Scientist: The target is a GDSL family lipase from a Pseudomonadota bacterium: MKGTKQHRLMLVGDSMIEYGNWQAWFPHWMVENLGWSGESVGELRRRAELIVRQQQEPDLVLVMIGTNNVAMQDFNFFADYGKILTIFQEGYPGAELVANSLLPMDLRYLAADTLPRVNAQLKDLSPRYGAHYLDVHTHMVDSVGHPLADVLEDEVHLSHFGYTIWAGVLKDFLNSFPPKT

The starting nanobody, numbered sequentially along its chain, is: EVQLVESGGGLVQPGGSLRLSCAASGVTSSDNAMGWFRQAPGKGREFVATHSTRDGDGRTNYADSVKGRFTISRDNAGNSVYLQMNSLRAEDTAVYYCLFFPLPLKSRGDKFLYWGQGTQVTVSS

Here is the predicted structure of the unmutated complex.
Amino acid sequence: MKGTKQHRLMLVGDSMIEYGNWQAWFPHWMVENLGWSGESVGELRRRAELIVRQQQEPDLVLVMIGTNNVAMQDFNFFADYGKILTIFQEGYPGAELVANSLLPMDLRYLAADTLPRVNAQLKDLSPRYGAHYLDVHTHMVDSVGHPLADVLEDEVHLSHFGYTIWAGVLKDFLNSFPPKT
Amino acid sequence: EVQLVESGGGLVQPGGSLRLSCAASGVTSSDNAMGWFRQAPGKGREFVATHSTRDGDGRTNYADSVKGRFTISRDNAGNSVYLQMNSLRAEDTAVYYCLFFPLPLKSRGDKFLYWGQGTQVTVSS
Repeated sequence: MKGTKQHRLMLVGDSMIEYGNWQAWFPHWMVENLGWSGESVGELRRRAELIVRQQQEPDLVLVMIGTNNVAMQDFNFFADYGKILTIFQEGYPGAELVANSLLPMDLRYLAADTLPRVNAQLKDLSPRYGAHYLDVHTHMVDSVGHPLADVLEDEVHLSHFGYTIWAGVLKDFLNSFPPKT
Repeated sequence: EVQLVESGGGLVQPGGSLRLSCAASGVTSSDNAMGWFRQAPGKGREFVATHSTRDGDGRTNYADSVKGRFTISRDNAGNSVYLQMNSLRAEDTAVYYCLFFPLPLKSRGDKFLYWGQGTQVTVSS
């Protein structure tokens, strides 16, 4: 059990979550990094049931998932995404729930509007399940929608600079939240 | 490292069939996704089909343009993927590329995905 002043931040998702050094960015939170490289939305939906049964309720759950679905051209995942949000909403009723945008990708077979269209659907879906939508994507692209220089280290994964942007957006979001006592 | 070897391309008449094969070597996990993309002359690479072993009973996904005509499948070991292409049309003419997505966890040194060299399919009367 943590001390009386420390809030708990749970992050769930794929390699984008797993590879982040979140505890170093949020030293005043107890951070649980539950990223699992290669995970799809459907896999996280099943794992979310296990997480709720096995893990202590956090103060905030951040979900970032769908990168692998887009890479595999599976765009039929929004129903499962809604089920993930429902599982966390019902399993952790005292927690704030955040749906994180997908991030820019440099996969040459994706149409330029693919991620904007997916993120528009996530933005619309999030409040229907009591989740805040956190837009990180627009902070990582230029005015025409291309990834900023040095944000990516490969076609999908973020550089250290990319994580700096994400951490900054998340810090601003957390600072605007009333702390739970 | 993962290496992909495609085979089975060729020349076929409209309405005919072909079966493409792709063997992956250097695989360290039985959980992975494999698939097929294609590239017609002067166009970008277009999604055809994927098969993931990790979403329970396996998950297949098809481009709308090939649904009902193409079937993706795996061998029992899961390291080879096949594309059965039926009712072929002229617009199916392309170089077909195999893909491999390593799943589950990997070191950061692994690539996000691997491409084969491609195999030509030509549908012509």

Colleague: All structures and outcomes here are computed rather than measured, so real binding may differ.

Scientist: What does L to Q at binder position 105, in CDR3, do?

Colleague: The leucine only grazes target S37. The swap is a predicted gain and becomes the current lead. The backbone of Q105 hydrogen-bonds to target Y19 and S37, so the benefit may come from how the loop settles.

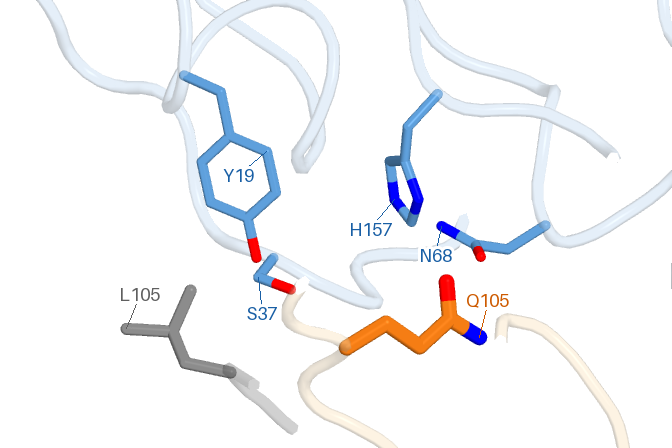
L to Q at position 105 near target Y19 and S37, with the old side chain overlaid in gray, the new one orange and target residues blue. Throughout, dashed lines are the polar contacts of just the one model drawn; the description keeps to bonds found in a majority of the models.

Scientist: And S to R at position 107, in the same loop?

Colleague: The serine has no lasting contact. Predicted binding is about unchanged, so serine stays. The arginine rests against target Y19 and hydrogen-bonds to its backbone, apparently to little benefit.

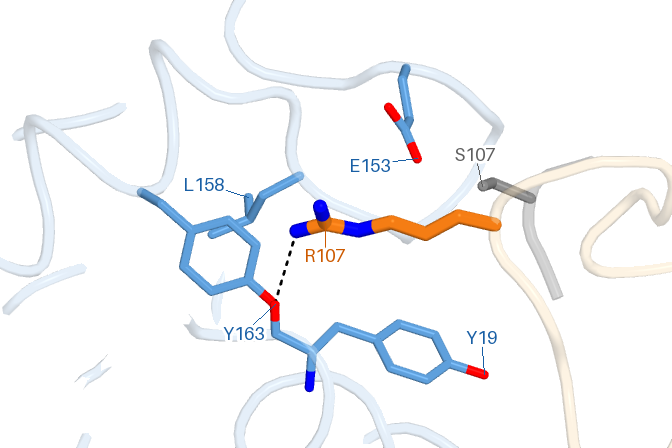
S to R at position 107, near target Y19 and E153.

Scientist: What about S to A at position 52, in CDR2, with P to G at 104, in CDR3?

Colleague: S52 brushes target M72, and P104 lies against target S37. This variant is expected to be a stronger binder, and both swaps carry forward. Neither new residue makes much contact, but binder L103 gains a backbone-to-backbone hydrogen bond with target G38, and Q105 trades its bond to target S37 for one to E18. Glycine may free the loop to fit better, though the swaps aren't separated.

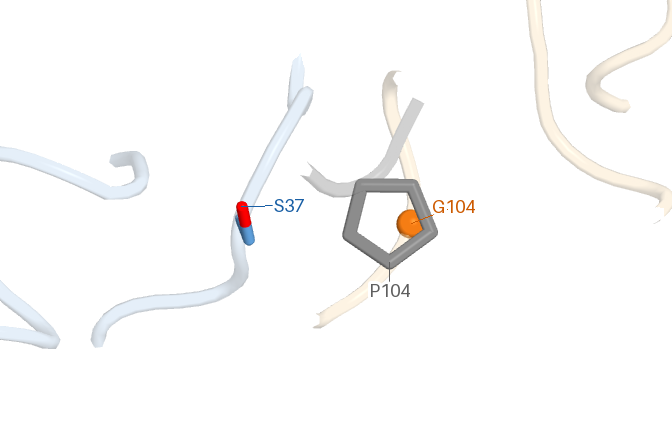
P to G at position 104, beside target S37.

Scientist: How about F to Y at position 101 and Q to N at 105, both in CDR3?

Colleague: F101 sits against target A71 and M72, while Q105 bonds to E18. The pair is a predicted loss. Tyrosine adds a hydrogen bond to target N68, but the shorter asparagine seems unable to reach E18, and the backbone bond to target G38 disappears. Those losses may outweigh the addition.

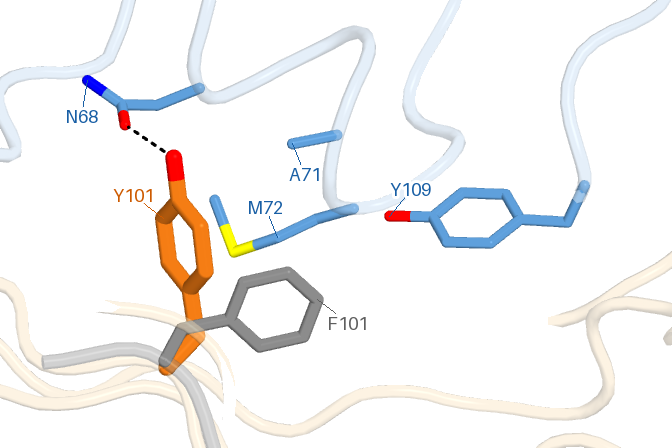
F to Y at position 101, near target N68, A71 and M72.

Scientist: And F to L at position 101, with L to E at 113, also in CDR3?

Colleague: F101 contacts target A71 and M72, and L113 leans on target L107. This is a predicted gain, and both swaps join the current lead. L101 keeps only A71. E113 lies along target L107, R108, Y109 and E155, hydrogen-bonding to the backbone of R108. That broader fit may offset repulsion from E155, but either swap could be responsible.

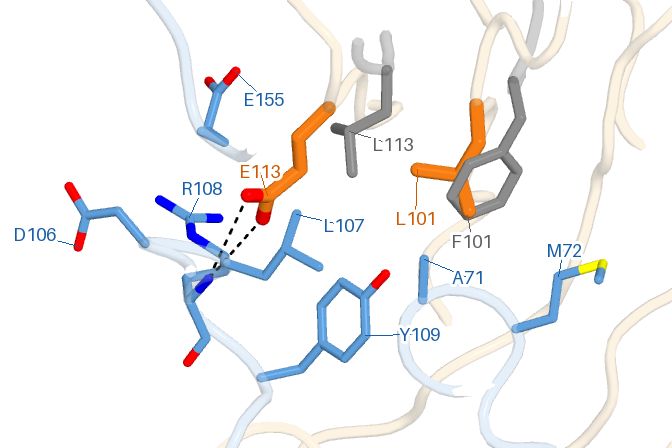
L to E at position 113 and F to L at 101, with target A71, M72 and L107 to Y109.

Scientist: What happens with R to K at the binder's own position 108?

Colleague: This CDR3 arginine forms a salt bridge with target E153. Expected binding stays about level, and arginine is retained. Lysine hardly reaches E153, suggesting the bridge contributes little.

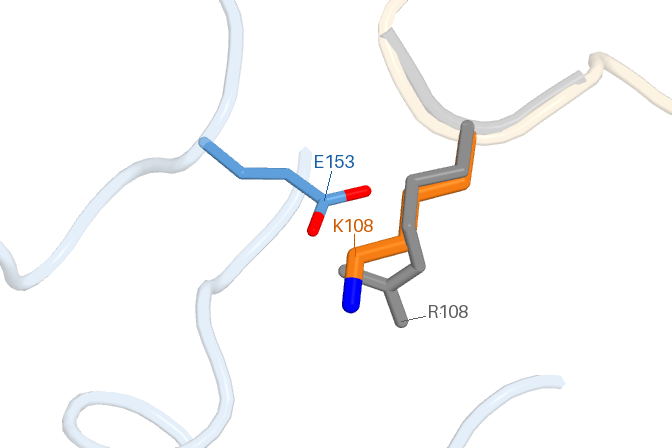
R to K at binder position 108, beside target E153.

Scientist: And D to G at position 55, in CDR2, with L to D at 99, in CDR3?

Colleague: D55 skims target E43 and R46, while L99 rests on target Y109. The result is a large predicted loss. Neither replacement holds a contact, and binder T50 lets go of target M72. Putting a charge where leucine meets an aromatic ring is plausibly costly, though glycine could also loosen CDR2.

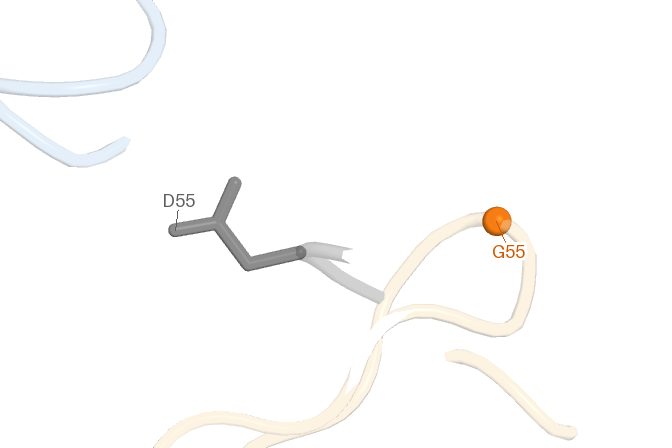
D to G at position 55, with the old binder laid onto the new pose.

Scientist: What of T to R at position 50, in CDR2, with D to F at 110, in CDR3?

Colleague: T50 nestles against target M72 and hydrogen-bonds to its backbone; D110 just grazes target D154. This is expected to be a much weaker binder. Its placement is too uncertain to assign contacts, but arginine may be too bulky for threonine's spot.

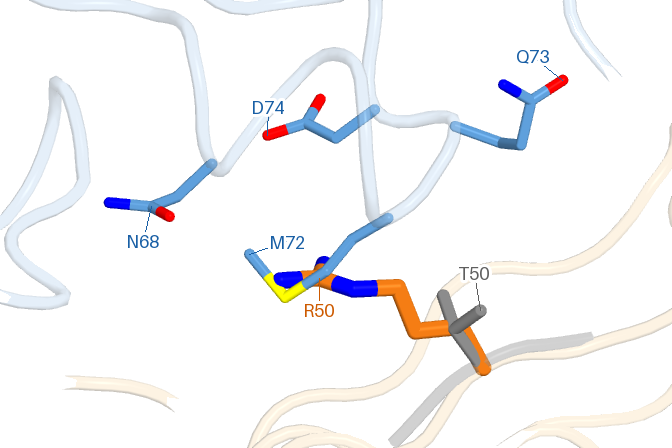
T to R at position 50, laid onto the earlier pose near target M72, Q73 and D74.

Scientist: And T to E at position 50, with E to R at 113?

Colleague: T50 holds target M72, and E113 holds the target loop around R108. Again the predicted loss is large, with no reliable pose. Each swap may disrupt a bond to the target's backbone, and the new arginine could repel target R108.

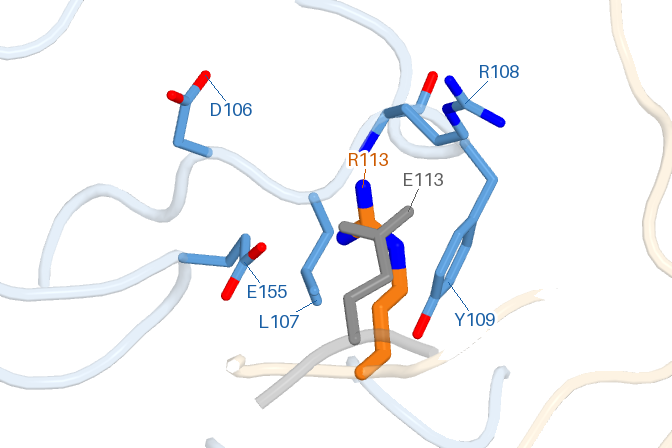
E to R at position 113, laid onto the earlier pose near target R108 and E155.

Scientist: How does D to Y at position 55 fare with E to L at 113?

Colleague: D55 lightly touches target E43 and R46, while E113 bonds to the backbone of target R108. The variant is expected to be a weaker binder. Both replacements make only glancing contacts, and binder R54 loses its hold on target W36 and S37. Leucine's side chain cannot make glutamate's hydrogen bond, which may be part of the cost.

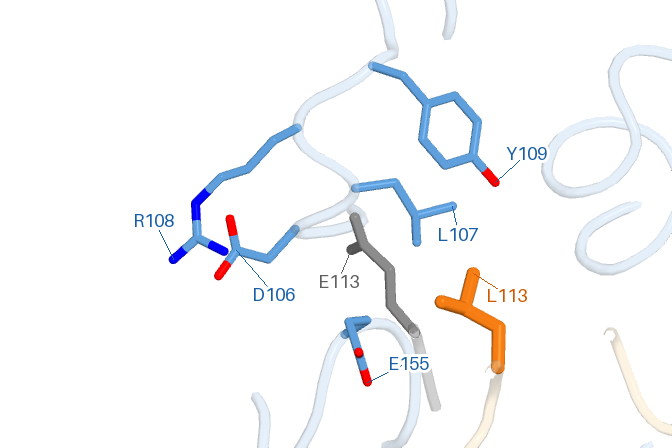
E to L at position 113, near target L107, R108 and Y109.

Scientist: What about L to V at position 101 and L to W at 103, in CDR3?

Colleague: L101 meets target A71, and the backbone of L103 pairs with target G38. This trial brings a large predicted loss. No dependable pose emerges, so it is only a guess that tryptophan crowds the site or valine falls short.

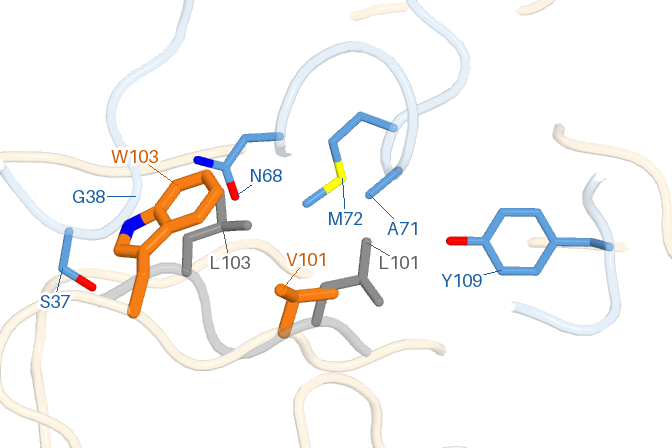
L to W at position 103 and L to V at 101, near target G38, A71 and M72.

Scientist: And R to G at position 54, in CDR2?

Colleague: The arginine touches target W36 and G38, hydrogen-bonds to the backbone of S37 and forms a salt bridge with E43. Even so, predicted binding is about the same, and the current lead stands. Glycine scarcely meets E43, but binder R59 takes over the salt bridge, which may compensate.

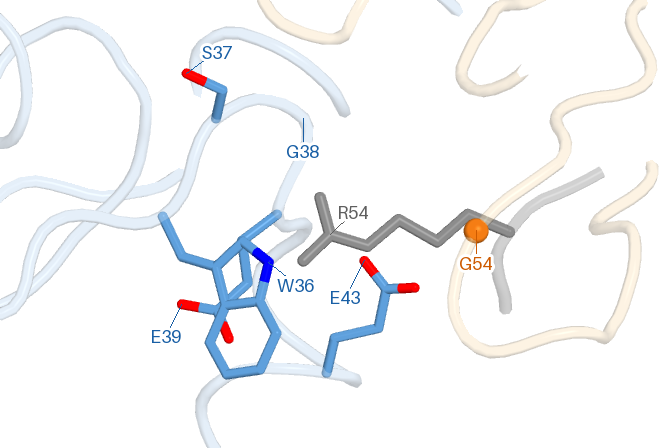
R to G at position 54, near target W36, S37 and E43.

Scientist: What comes of L to F at position 103, with E to L at 113?

Colleague: The old residues bond to the target backbone at G38 and R108, respectively. The pair is expected to make a far weaker binder. Phenylalanine touches G38 without that bond, leucine only brushes its neighbours, and binder T50 loses its bond to target M72. Losing these anchors together probably contributes.

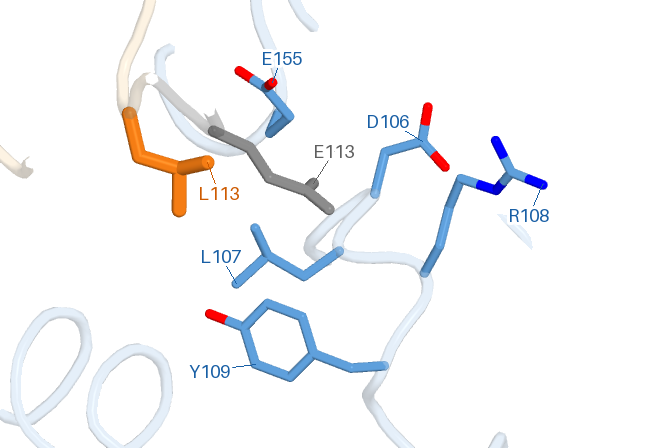
E to L at position 113, with target L107, Y109 and E155.

Scientist: And R to V at position 59, in CDR2, with E to R at 113?

Colleague: R59 makes slight contact with target S40, while E113 lies along target L107 to Y109. A large predicted loss follows, and the binder cannot be placed with confidence. Both trials reversing the charge at 113 fare badly, which casts suspicion on that swap without isolating it.

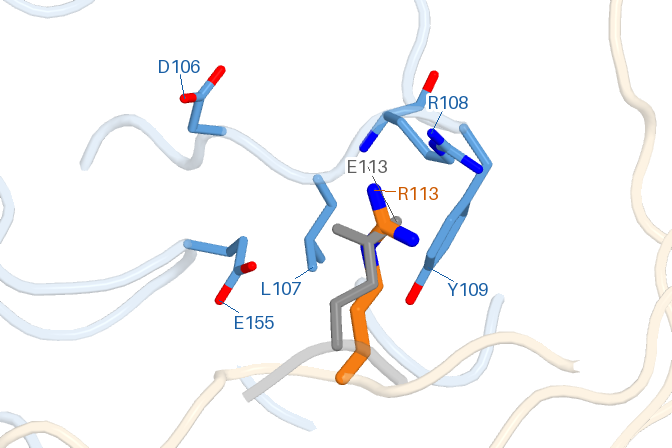
E to R at position 113, overlaid on the earlier pose beside target L107, R108 and Y109.

Scientist: How about L to I at position 103 and F to S at 112, in CDR3?

Colleague: L103 pairs with target G38. F112 covers target V156 and H157, and its backbone bonds to E155. This is expected to be a much weaker binder. Serine keeps V156 and E155 and adds a hydrogen bond to target D154, but loses H157. Isoleucine touches G38 without the backbone bond. The new polar contact apparently cannot replace what the two swaps remove.

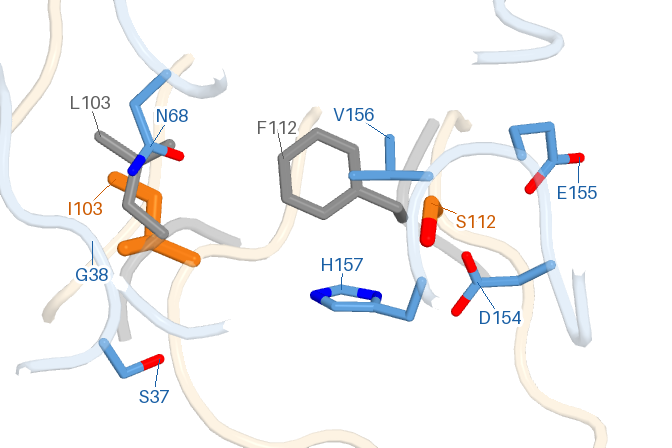
F to S at position 112 and L to I at 103, near target G38, D154, V156 and H157.

Scientist: Which design comes out best?

Colleague: The one with A52, L101, G104, Q105 and E113, expected to be a far stronger binder than the start: EVQLVESGGGLVQPGGSLRLSCAASGVTSSDNAMGWFRQAPGKGREFVATHATRDGDGRTNYADSVKGRFTISRDNAGNSVYLQMNSLRAEDTAVYYCLFLPLGQKSRGDKFEYWGQGTQVTVSS

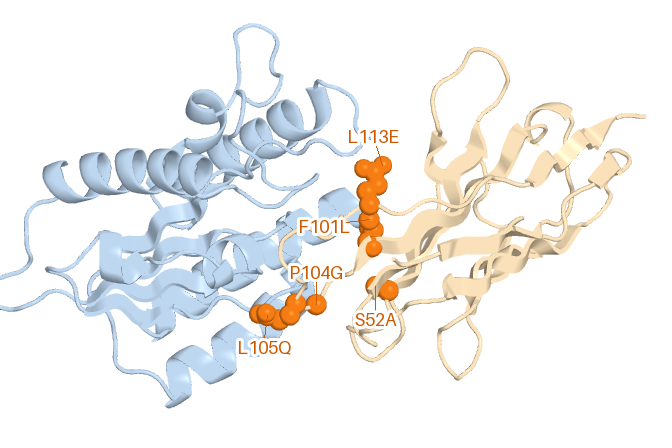
The final complex, with the target pale blue, the binder pale orange and changed side chains as orange spheres.

Scientist: So what does this target want from a binder?

Colleague: The predictions favor hydrogen bonds to its loop backbones, surrounded by nonpolar packing. That means a compact threonine at binder position 50 for target M72, leucine at 103 beside a flexible G104 for target G38, and glutamate at 113 for target R108. They also favor leucines at 99 and 101 against target Y109 and A71, an aromatic ring at 112 over target V156 and H157, and glutamine at 105, long enough to reach target E18.

The salt bridges from binder R54 and R108 look individually dispensable. The predictions argue against charge at 50 or 99, aromatic or beta-branched residues at 103, serine at 112, and leucine or arginine at 113, though each warning comes from paired swaps.